Designing a minibinder against a DUF961 domain

The surface covered by the binder is a stretch of beta strands and neighbouring loops on a DUF961 domain-containing protein from Bacillales. It mixes aromatic, aliphatic and charged side chains. The binder is a helical protein of 69 residues.

Target sequence: MSINVRDLLDASKLGKKGLVVEAPEPYTKYENGEKTDEIAGYRYQVILSASTWDKISIKVEESSPSIKKEQFQNDNPIPVIMEDLSANAYVTRDRRVGLSFKANSIHPEK

Starting binder: QTLADLDRAFSEGKIGFNEAVRIFRALMRQEGVTLSESEAREILQTYAEHRDEDGASIRDQAELFLALQ

Structure prediction before any mutation:
């Protein structure tokens, strides 16, 4: 195949705007395939309100989250802008193609 | 299967990542597939990142990677 299908994975159609619906949670750093004690960044649960309205999990490599638990007053979702959203494919145990999402940053729209 | 043995040994922590890369490359070469070091690292990194959630075996990740080339 002369076209690399991996280069066709383009997350830009998902939009840059979304709704964060819960406090982001830390995830651990993997070095050379091994889980470390070090936090690599934070995982955000984002509703893709500019496209599909699906909820996806997005990892951001950062030392501290841009949204804290205290900001979810009355369980209101927080509008955000996602920079450089990307997707990588992998195989799930159900023998389906799963997508793993990353962004360079996620921050409140304000 | 020999990849299945690698999968188990790596996931159980009996061998390190660099050792797993070398063994994986050798096993794939026996099946007629030559992987560069960077390709093998990418496949094993994908496996490692998803195995504790919903990710499938090393073989499945390898097959997807090769299909996407």
């Amino acid at each position: 195949m002369s076209i690399n299908v991996r280069d066709l994975l383009d997350a830009s159609k998902l939009g840059k705007k979304g709704l964060v619906v819960e406090a982001p949670e830390p995830y651990t750093k993997y070095e050379n395939g091994e889980k470390t004690d070090e936090i690599a960044g934070y995982r955000y649960q984002v509703i893709l309100s500019a496209s599909t309205w699906d909820k996806i999990s997005i990892k951001v490599e950062e030392s501290s989250p841009s949204i804290k638990k205290e900001q979810f007053q009355n369980d209101n979702p927080i509008p955000v802008i996602m920079e450089d959203l990307s997707a990588n494919a992998y195989v799930t145990r159900d023998r389906r193609v799963g997508l793993s999402f990353k962004a360079n940053s996620i921050h409140p729209e304000k | 299967q020999t990849l299945a043995d690698l999968d188990r040994a790596f996931s159980e922590g009996k061998i390190g990542f660099n050792e797993a890369v070398r063994i994986f490359r050798a096993l794939m070469r026996q099946e007629g597939v030559t992987l560069s070091e960077s390709e093998a690292r990418e496949i094993l990194q994908t496996y490692a990142e998803h195995r504790d959630e919903d990710g499938a075996s090393i073989r499945d990740q390898a097959e997807l990677f090769l299909a996407l080339q």

Every structure and ranking here comes from computation, and no affinity has been measured. Each variant is built on the current lead, the best design so far, and compared with it. Substitutions always refer to the binder. The starting design is the first lead, and its placement on the target is uncertain.

Q: What happens with Q45K and H50Y, both in helix 3?

A: The variant ranks worse. It adds a positive charge and a larger aromatic ring, but neither design docks reliably, so contacts cannot explain the drop.

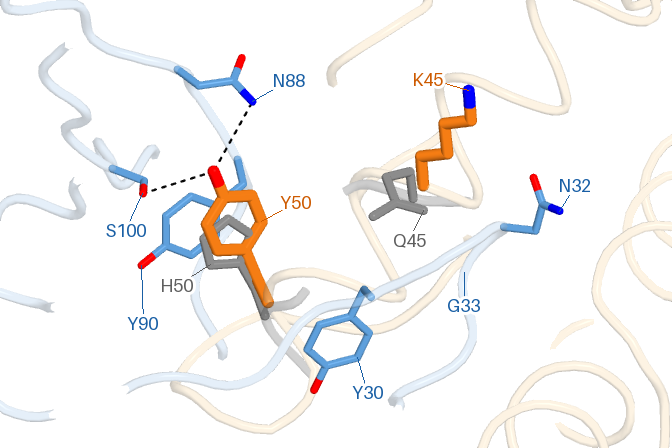
Q45K and H50Y with target Y30, N32, G33, N88, Y90 and S100, showing old side chains in gray, new ones in orange and target residues in blue. Only one of the repeated predictions is pictured each time, with dashes for its possible hydrogen bonds; the discussion ignores those that don't recur across predictions.

Q: How do D52L in helix 3 and G55Y in the following loop fare?

A: Together they rank worse. Bulky, largely hydrophobic side chains replace an acid and a flexible glycine. The placement stays uncertain, leaving the cause open.

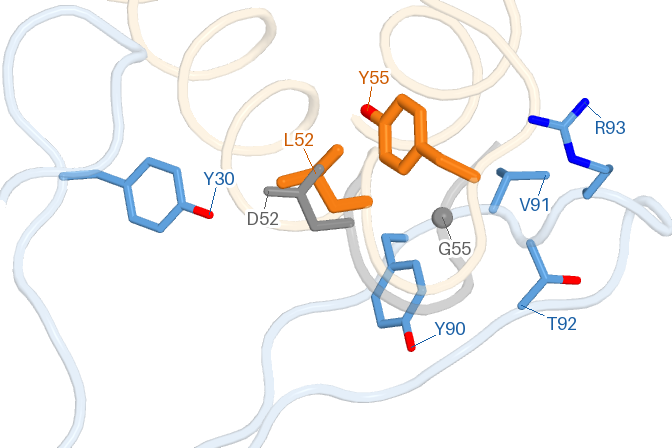
D52L and G55Y with target Y30, Y90, V91, T92 and R93.

Q: What comes of F17V in helix 2 with E53D in helix 3?

A: The ranking stays about level, and the lead is kept. Both side chains shrink without changing charge. With no dependable pose, this says little about what either position needs.

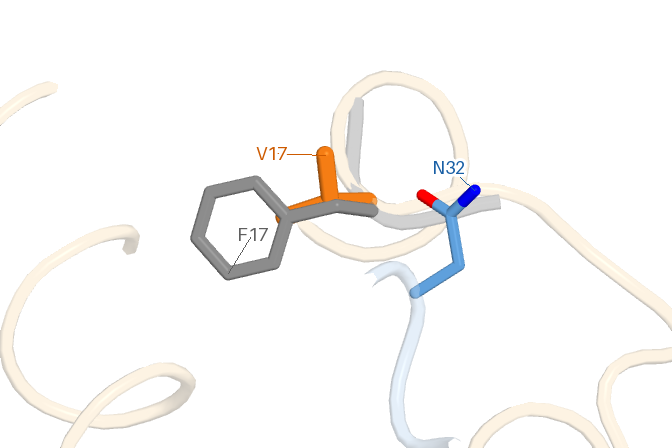
F17V near target N32, with the old binder laid onto the new pose.

Q: What about A48M in helix 3 with D54N in the loop after it?

A: This variant ranks worse. One side chain lengthens and the other loses its charge, again without a trustworthy pose to interpret.

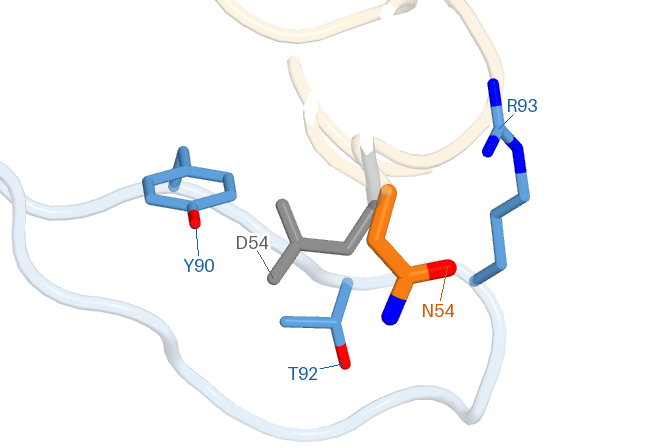
D54N with target Y90, T92 and R93.

Q: And D54N alone?

A: It also ranks worse, so A48M is not needed for a decline. Asparagine is close to aspartate in size, which suggests that the carboxylate matters, though no contacts yet show why.

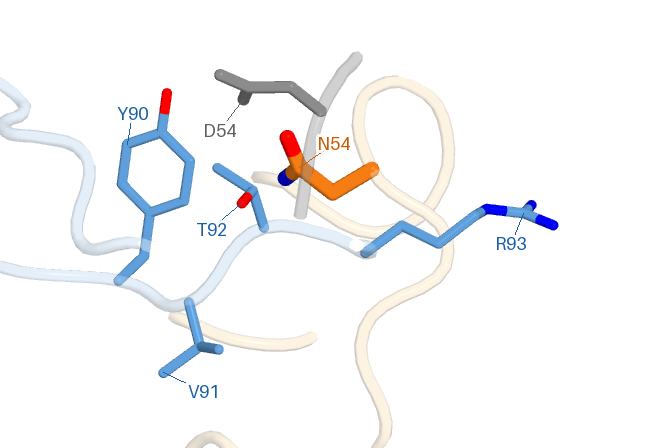
D54N with target Y90, V91, T92 and R93.

Q: What does K14M in helix 2 do?

A: It ranks better and becomes the current lead. The binder now has a credible pose, yet M14 makes no consistent contact with the target. Replacing a charge with a hydrophobic, helix-friendly side chain may help the binder's own packing, but the contacts do not explain the gain.

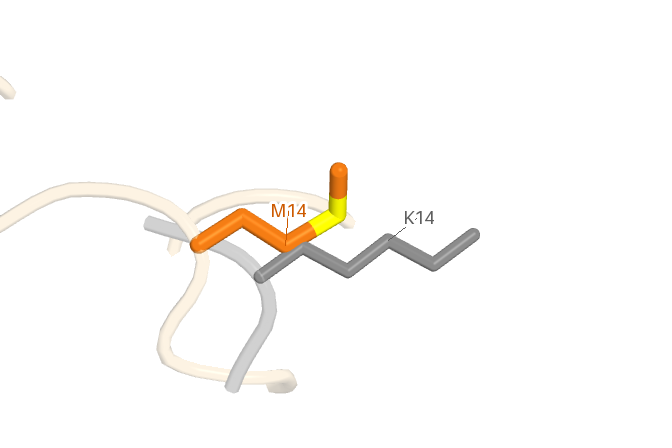
K14M, with no target residue close enough to be drawn.

Q: How does the new lead respond to T46F in helix 3 and A67Y in helix 4?

A: The pair ranks worse. Binder T46 rests against target Y90, while phenylalanine reaches target N88, A89 and S100 as well. Binder A67 has no lasting contact, and tyrosine only grazes target V5. The broader packing does not account for the decline, and the two effects cannot be separated.

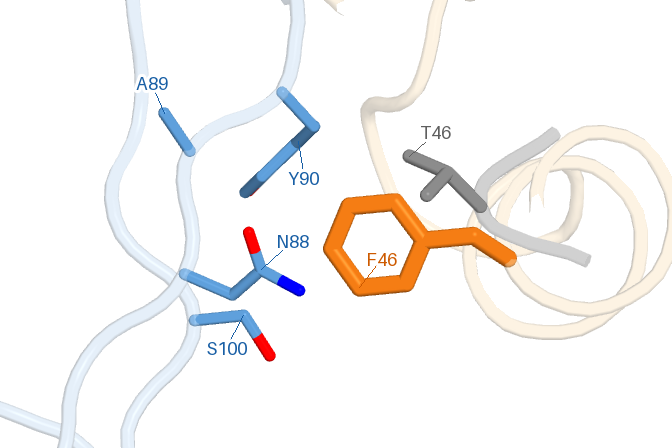
T46F with target N88, A89, Y90 and S100.

Q: What if A67Y is paired with Q45N in helix 3?

A: The rank is essentially unchanged, so the lead stays. Binder Q45 brushes target Y30 and G33, and the shorter asparagine brushes only G33. Position 67 has no regular contact before or after.

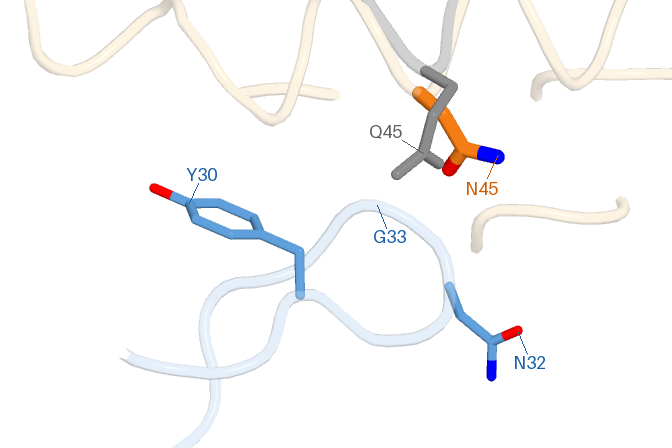
Q45N with target Y30, N32 and G33.

Q: What is the effect of Q45K with R51Y, both in helix 3?

A: The variant ranks far worse and no longer docks reliably. In the lead, binder Q45 lightly touches the target and R51 makes a backbone hydrogen bond with target R93. Tyrosine might disturb that arrangement, or lysine might be unwelcome at 45, as Q45K also appears in an earlier decline.

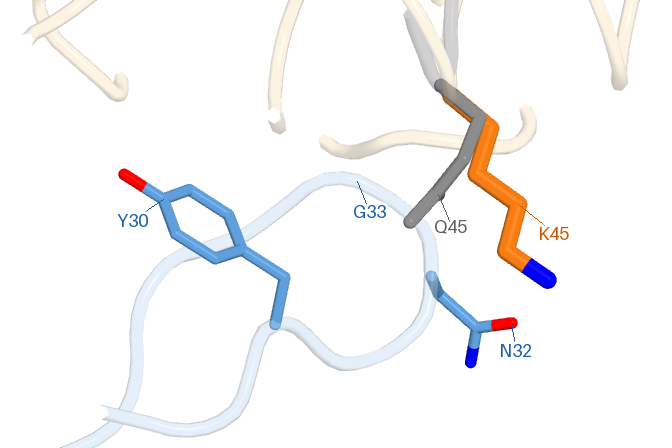
Q45K with target Y30, N32 and G33, with the variant laid onto the earlier design's pose.

Q: What happens with A56H, in the loop between helices 3 and 4?

A: This single substitution ranks far worse, and the pose becomes uncertain. Binder A56 lies against target V91, and their backbones form a hydrogen bond. Such pairing needs a close approach, which a histidine ring probably obstructs.

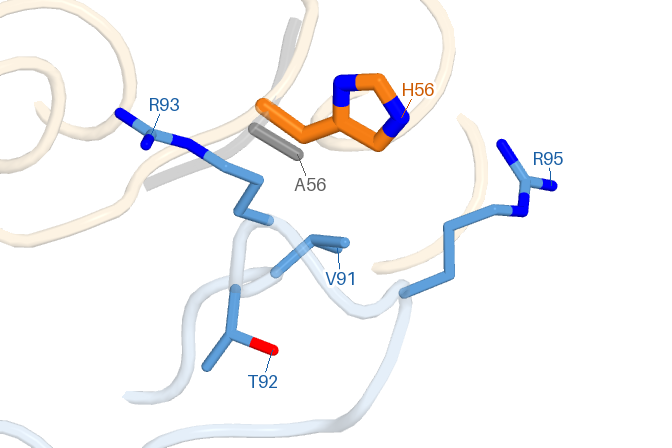
A56H with target V91, T92, R93 and R95.

Q: How do D54A in that loop and F65H in helix 4 compare with the lead?

A: They rank far worse, leaving no reliable pose. Binder D54 packs against target Y90 and hydrogen bonds to it, while its backbone pairs with that of target R93. Alanine has no side-chain group for hydrogen bonding, and the earlier D54N result also points to a need for aspartate. Binder F65 makes no consistent target contact, but a more polar residue there could unsettle the fold.

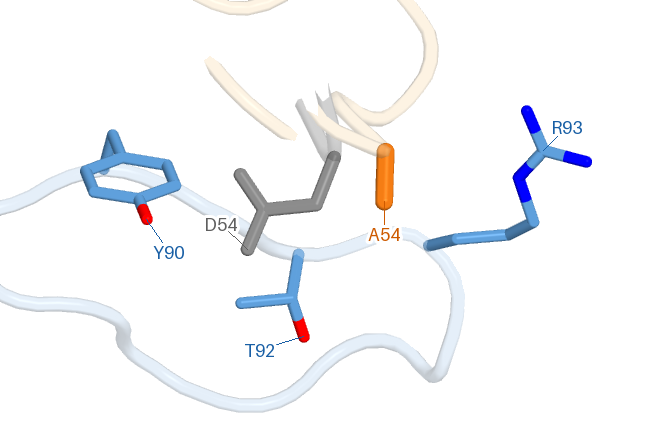
D54A with target Y90, T92 and R93.

Q: What comes of I15D in helix 2 with Q45N in helix 3?

A: The variant ranks far better, and both substitutions enter the current lead. Binder I15 grazes target E34, whereas D15 has no steady partner. In place of glutamine's light touch, N45 nestles against target Y30 and E31 and hydrogen bonds to the backbone of target N32 and G33. A short amide is well suited to a loop's exposed backbone.

The interface shifts elsewhere too. Binder E49 and E53 gain salt bridges to target K59, and D52 meets target Y30. Binder G55 loses its hydrogen bond to target R93, while D60 loses its packing and Q61 its hydrogen bond with target V91. Since Q45N brought no gain alongside A67Y, its benefit may depend on I15D, and neither earns the credit alone.

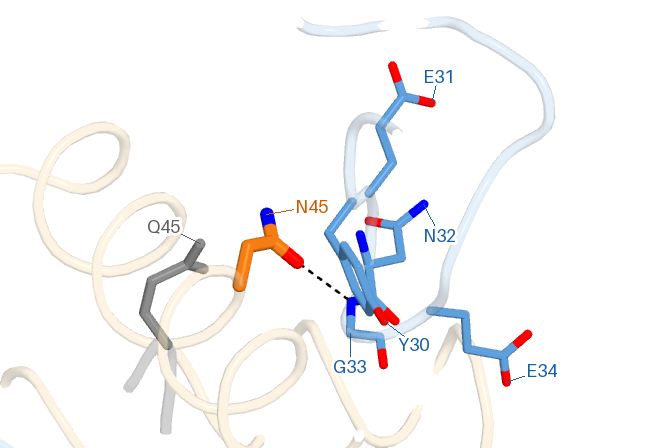
Q45N with target Y30, E31, N32, G33 and E34.

Q: What about F17Y in helix 2 with A48I in helix 3?

A: These rank worse. Binder F17 covers target N32 and G33, but tyrosine keeps only N32. Isoleucine at 48 meets target Y30 and G33, just as alanine does. Salt bridges appear from binder E42 to target R6 and from binder E49 to target K102, and binder T46 meets target Y90. However, binder N45 loses its packing with target Y30 and E31 and its hydrogen bond to N32. The added bulk may push the target loop away, at a cost the new contacts do not repay.

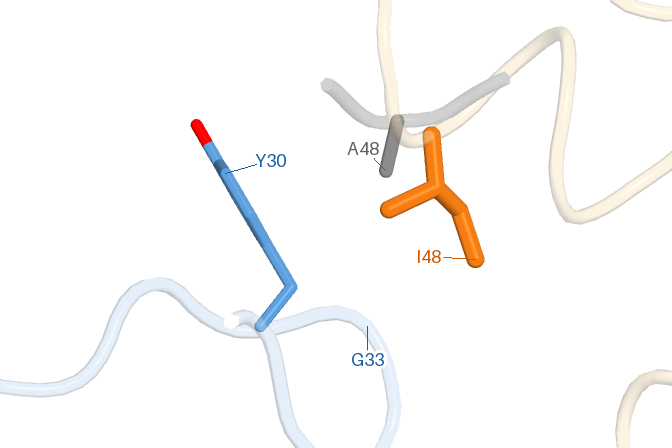
A48I with target Y30 and G33.

Q: How does F17L in helix 2 fare with H50E in helix 3?

A: The ranking is far worse, with no dependable placement. In the lead, binder F17 lies over target N32 and G33, while H50 rests on target Y90 and hydrogen bonds to target S100. Leucine and glutamate may fit these spots less well, but either could be responsible.

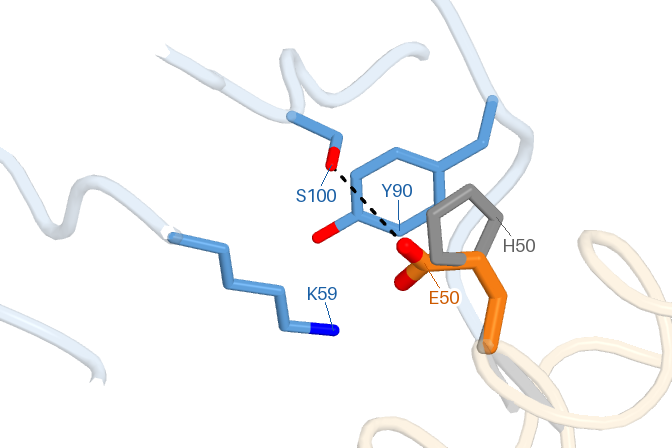
H50E with target K59, Y90 and S100.

Q: What happens when T46F is combined with D52A, both in helix 3?

A: This variant ranks better, and the current lead takes both substitutions. Binder T46 has no regular contact in the previous lead, whereas F46 spreads across target N88, A89, Y90 and S100, a strand surface that plausibly suits a broad ring. Alanine at 52 gives up aspartate's hydrogen bond and packing with target Y30, only skimming Y30 and R93.

Binder D60 and Q61 recover their contacts with target V91, and M14 gains a backbone hydrogen bond with target E34. Lost are the packing of binder F10 on target G33, that of binder A48 on target Y30, and the salt bridge from binder E53 to target K59. T46F made the same contacts in a variant that ranked worse, so its value seems to depend on the accompanying substitutions.

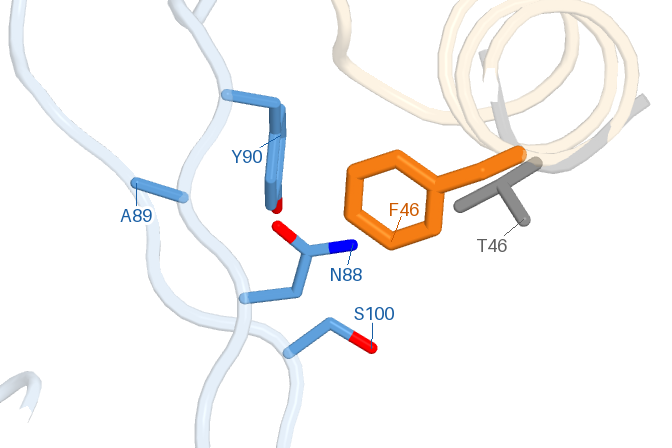
T46F with target N88, A89, Y90 and S100.

Q: What do A56V in the loop and A67Y in helix 4 do?

A: They rank far worse, and the pose is no longer reliable. Binder A56 packs and pairs backbones with target V91, while A67 has no steady contact. A67Y was tolerated alongside Q45N, and A56H was damaging alone, so crowding at 56 is the likelier cause, even from a residue as modest as valine.

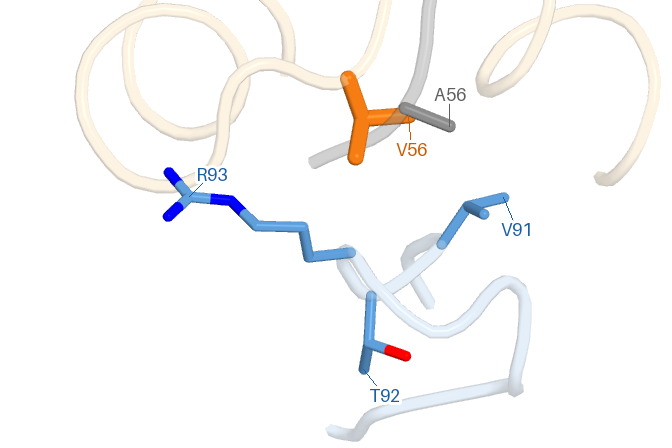
A56V with target V91, T92 and R93.

Q: What is the result of Y47W with H50K, both in helix 3?

A: The pair ranks worse. Binder Y47 brushes target A89 and Y90, but tryptophan keeps no consistent contact. Lysine at 50 still lies against target Y90, though it brings a positive charge close to target K59. Binder A52 packs against target Y30 and E53 regains its salt bridge to K59, while binder M14 loses its packing with target E34, and R51 and E53 lose backbone hydrogen bonds with target R93. Repulsion may contribute, but variants with tyrosine or glutamate at 50 also declined, so charge is unlikely to be the whole story.

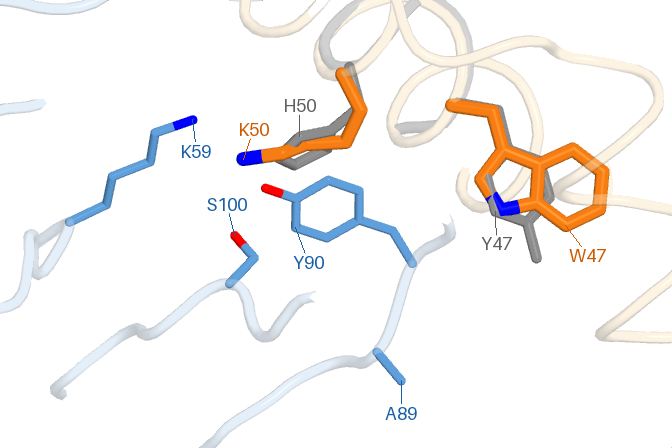
H50K and Y47W with target K59, A89, Y90 and S100.

The best design overall carries K14M, I15D, Q45N, T46F and D52A. It ranks far better than the start and has a confidently predicted interface.

Final binder: QTLADLDRAFSEGMDGFNEAVRIFRALMRQEGVTLSESEAREILNFYAEHRAEDGASIRDQAELFLALQ

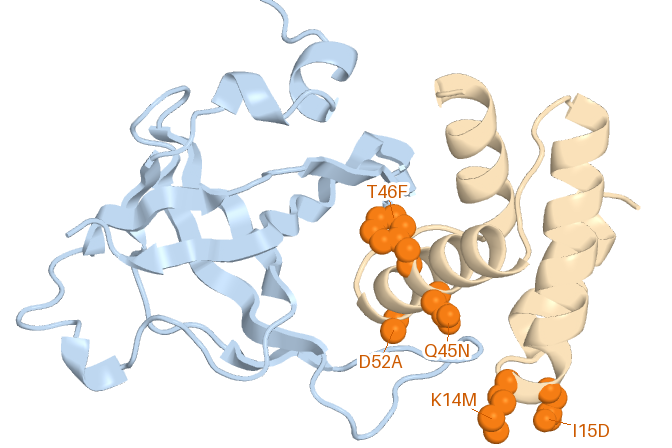
The final complex, with the target in pale blue, the binder in pale orange and side chains that differ from the start as orange spheres.

Along the target strand bearing Y90 and V91, the predictions favor a close fit: aspartate at binder position 54 to hydrogen bond with Y90, and a small alanine at 56 to allow backbone pairing with V91. Binder F46, H50 and L64 add packing there, and Q61 hydrogen bonds to the V91 backbone. At the target loop from Y30 to E34, they favor a short amide at 45, alongside binder M14, F17, A48 and a hydrogen bond from R41 to target N32. Binder acids E49, E53 and D60 complement target K59, R43 and R95, respectively. N45 and F46 are supported only in combination, with D15 and A52 respectively.

The clearest things to avoid are enlarging A56 and replacing D54. With less certainty, the predictions also disfavor lysine at 45, replacing H50 and adding bulk against the target loop.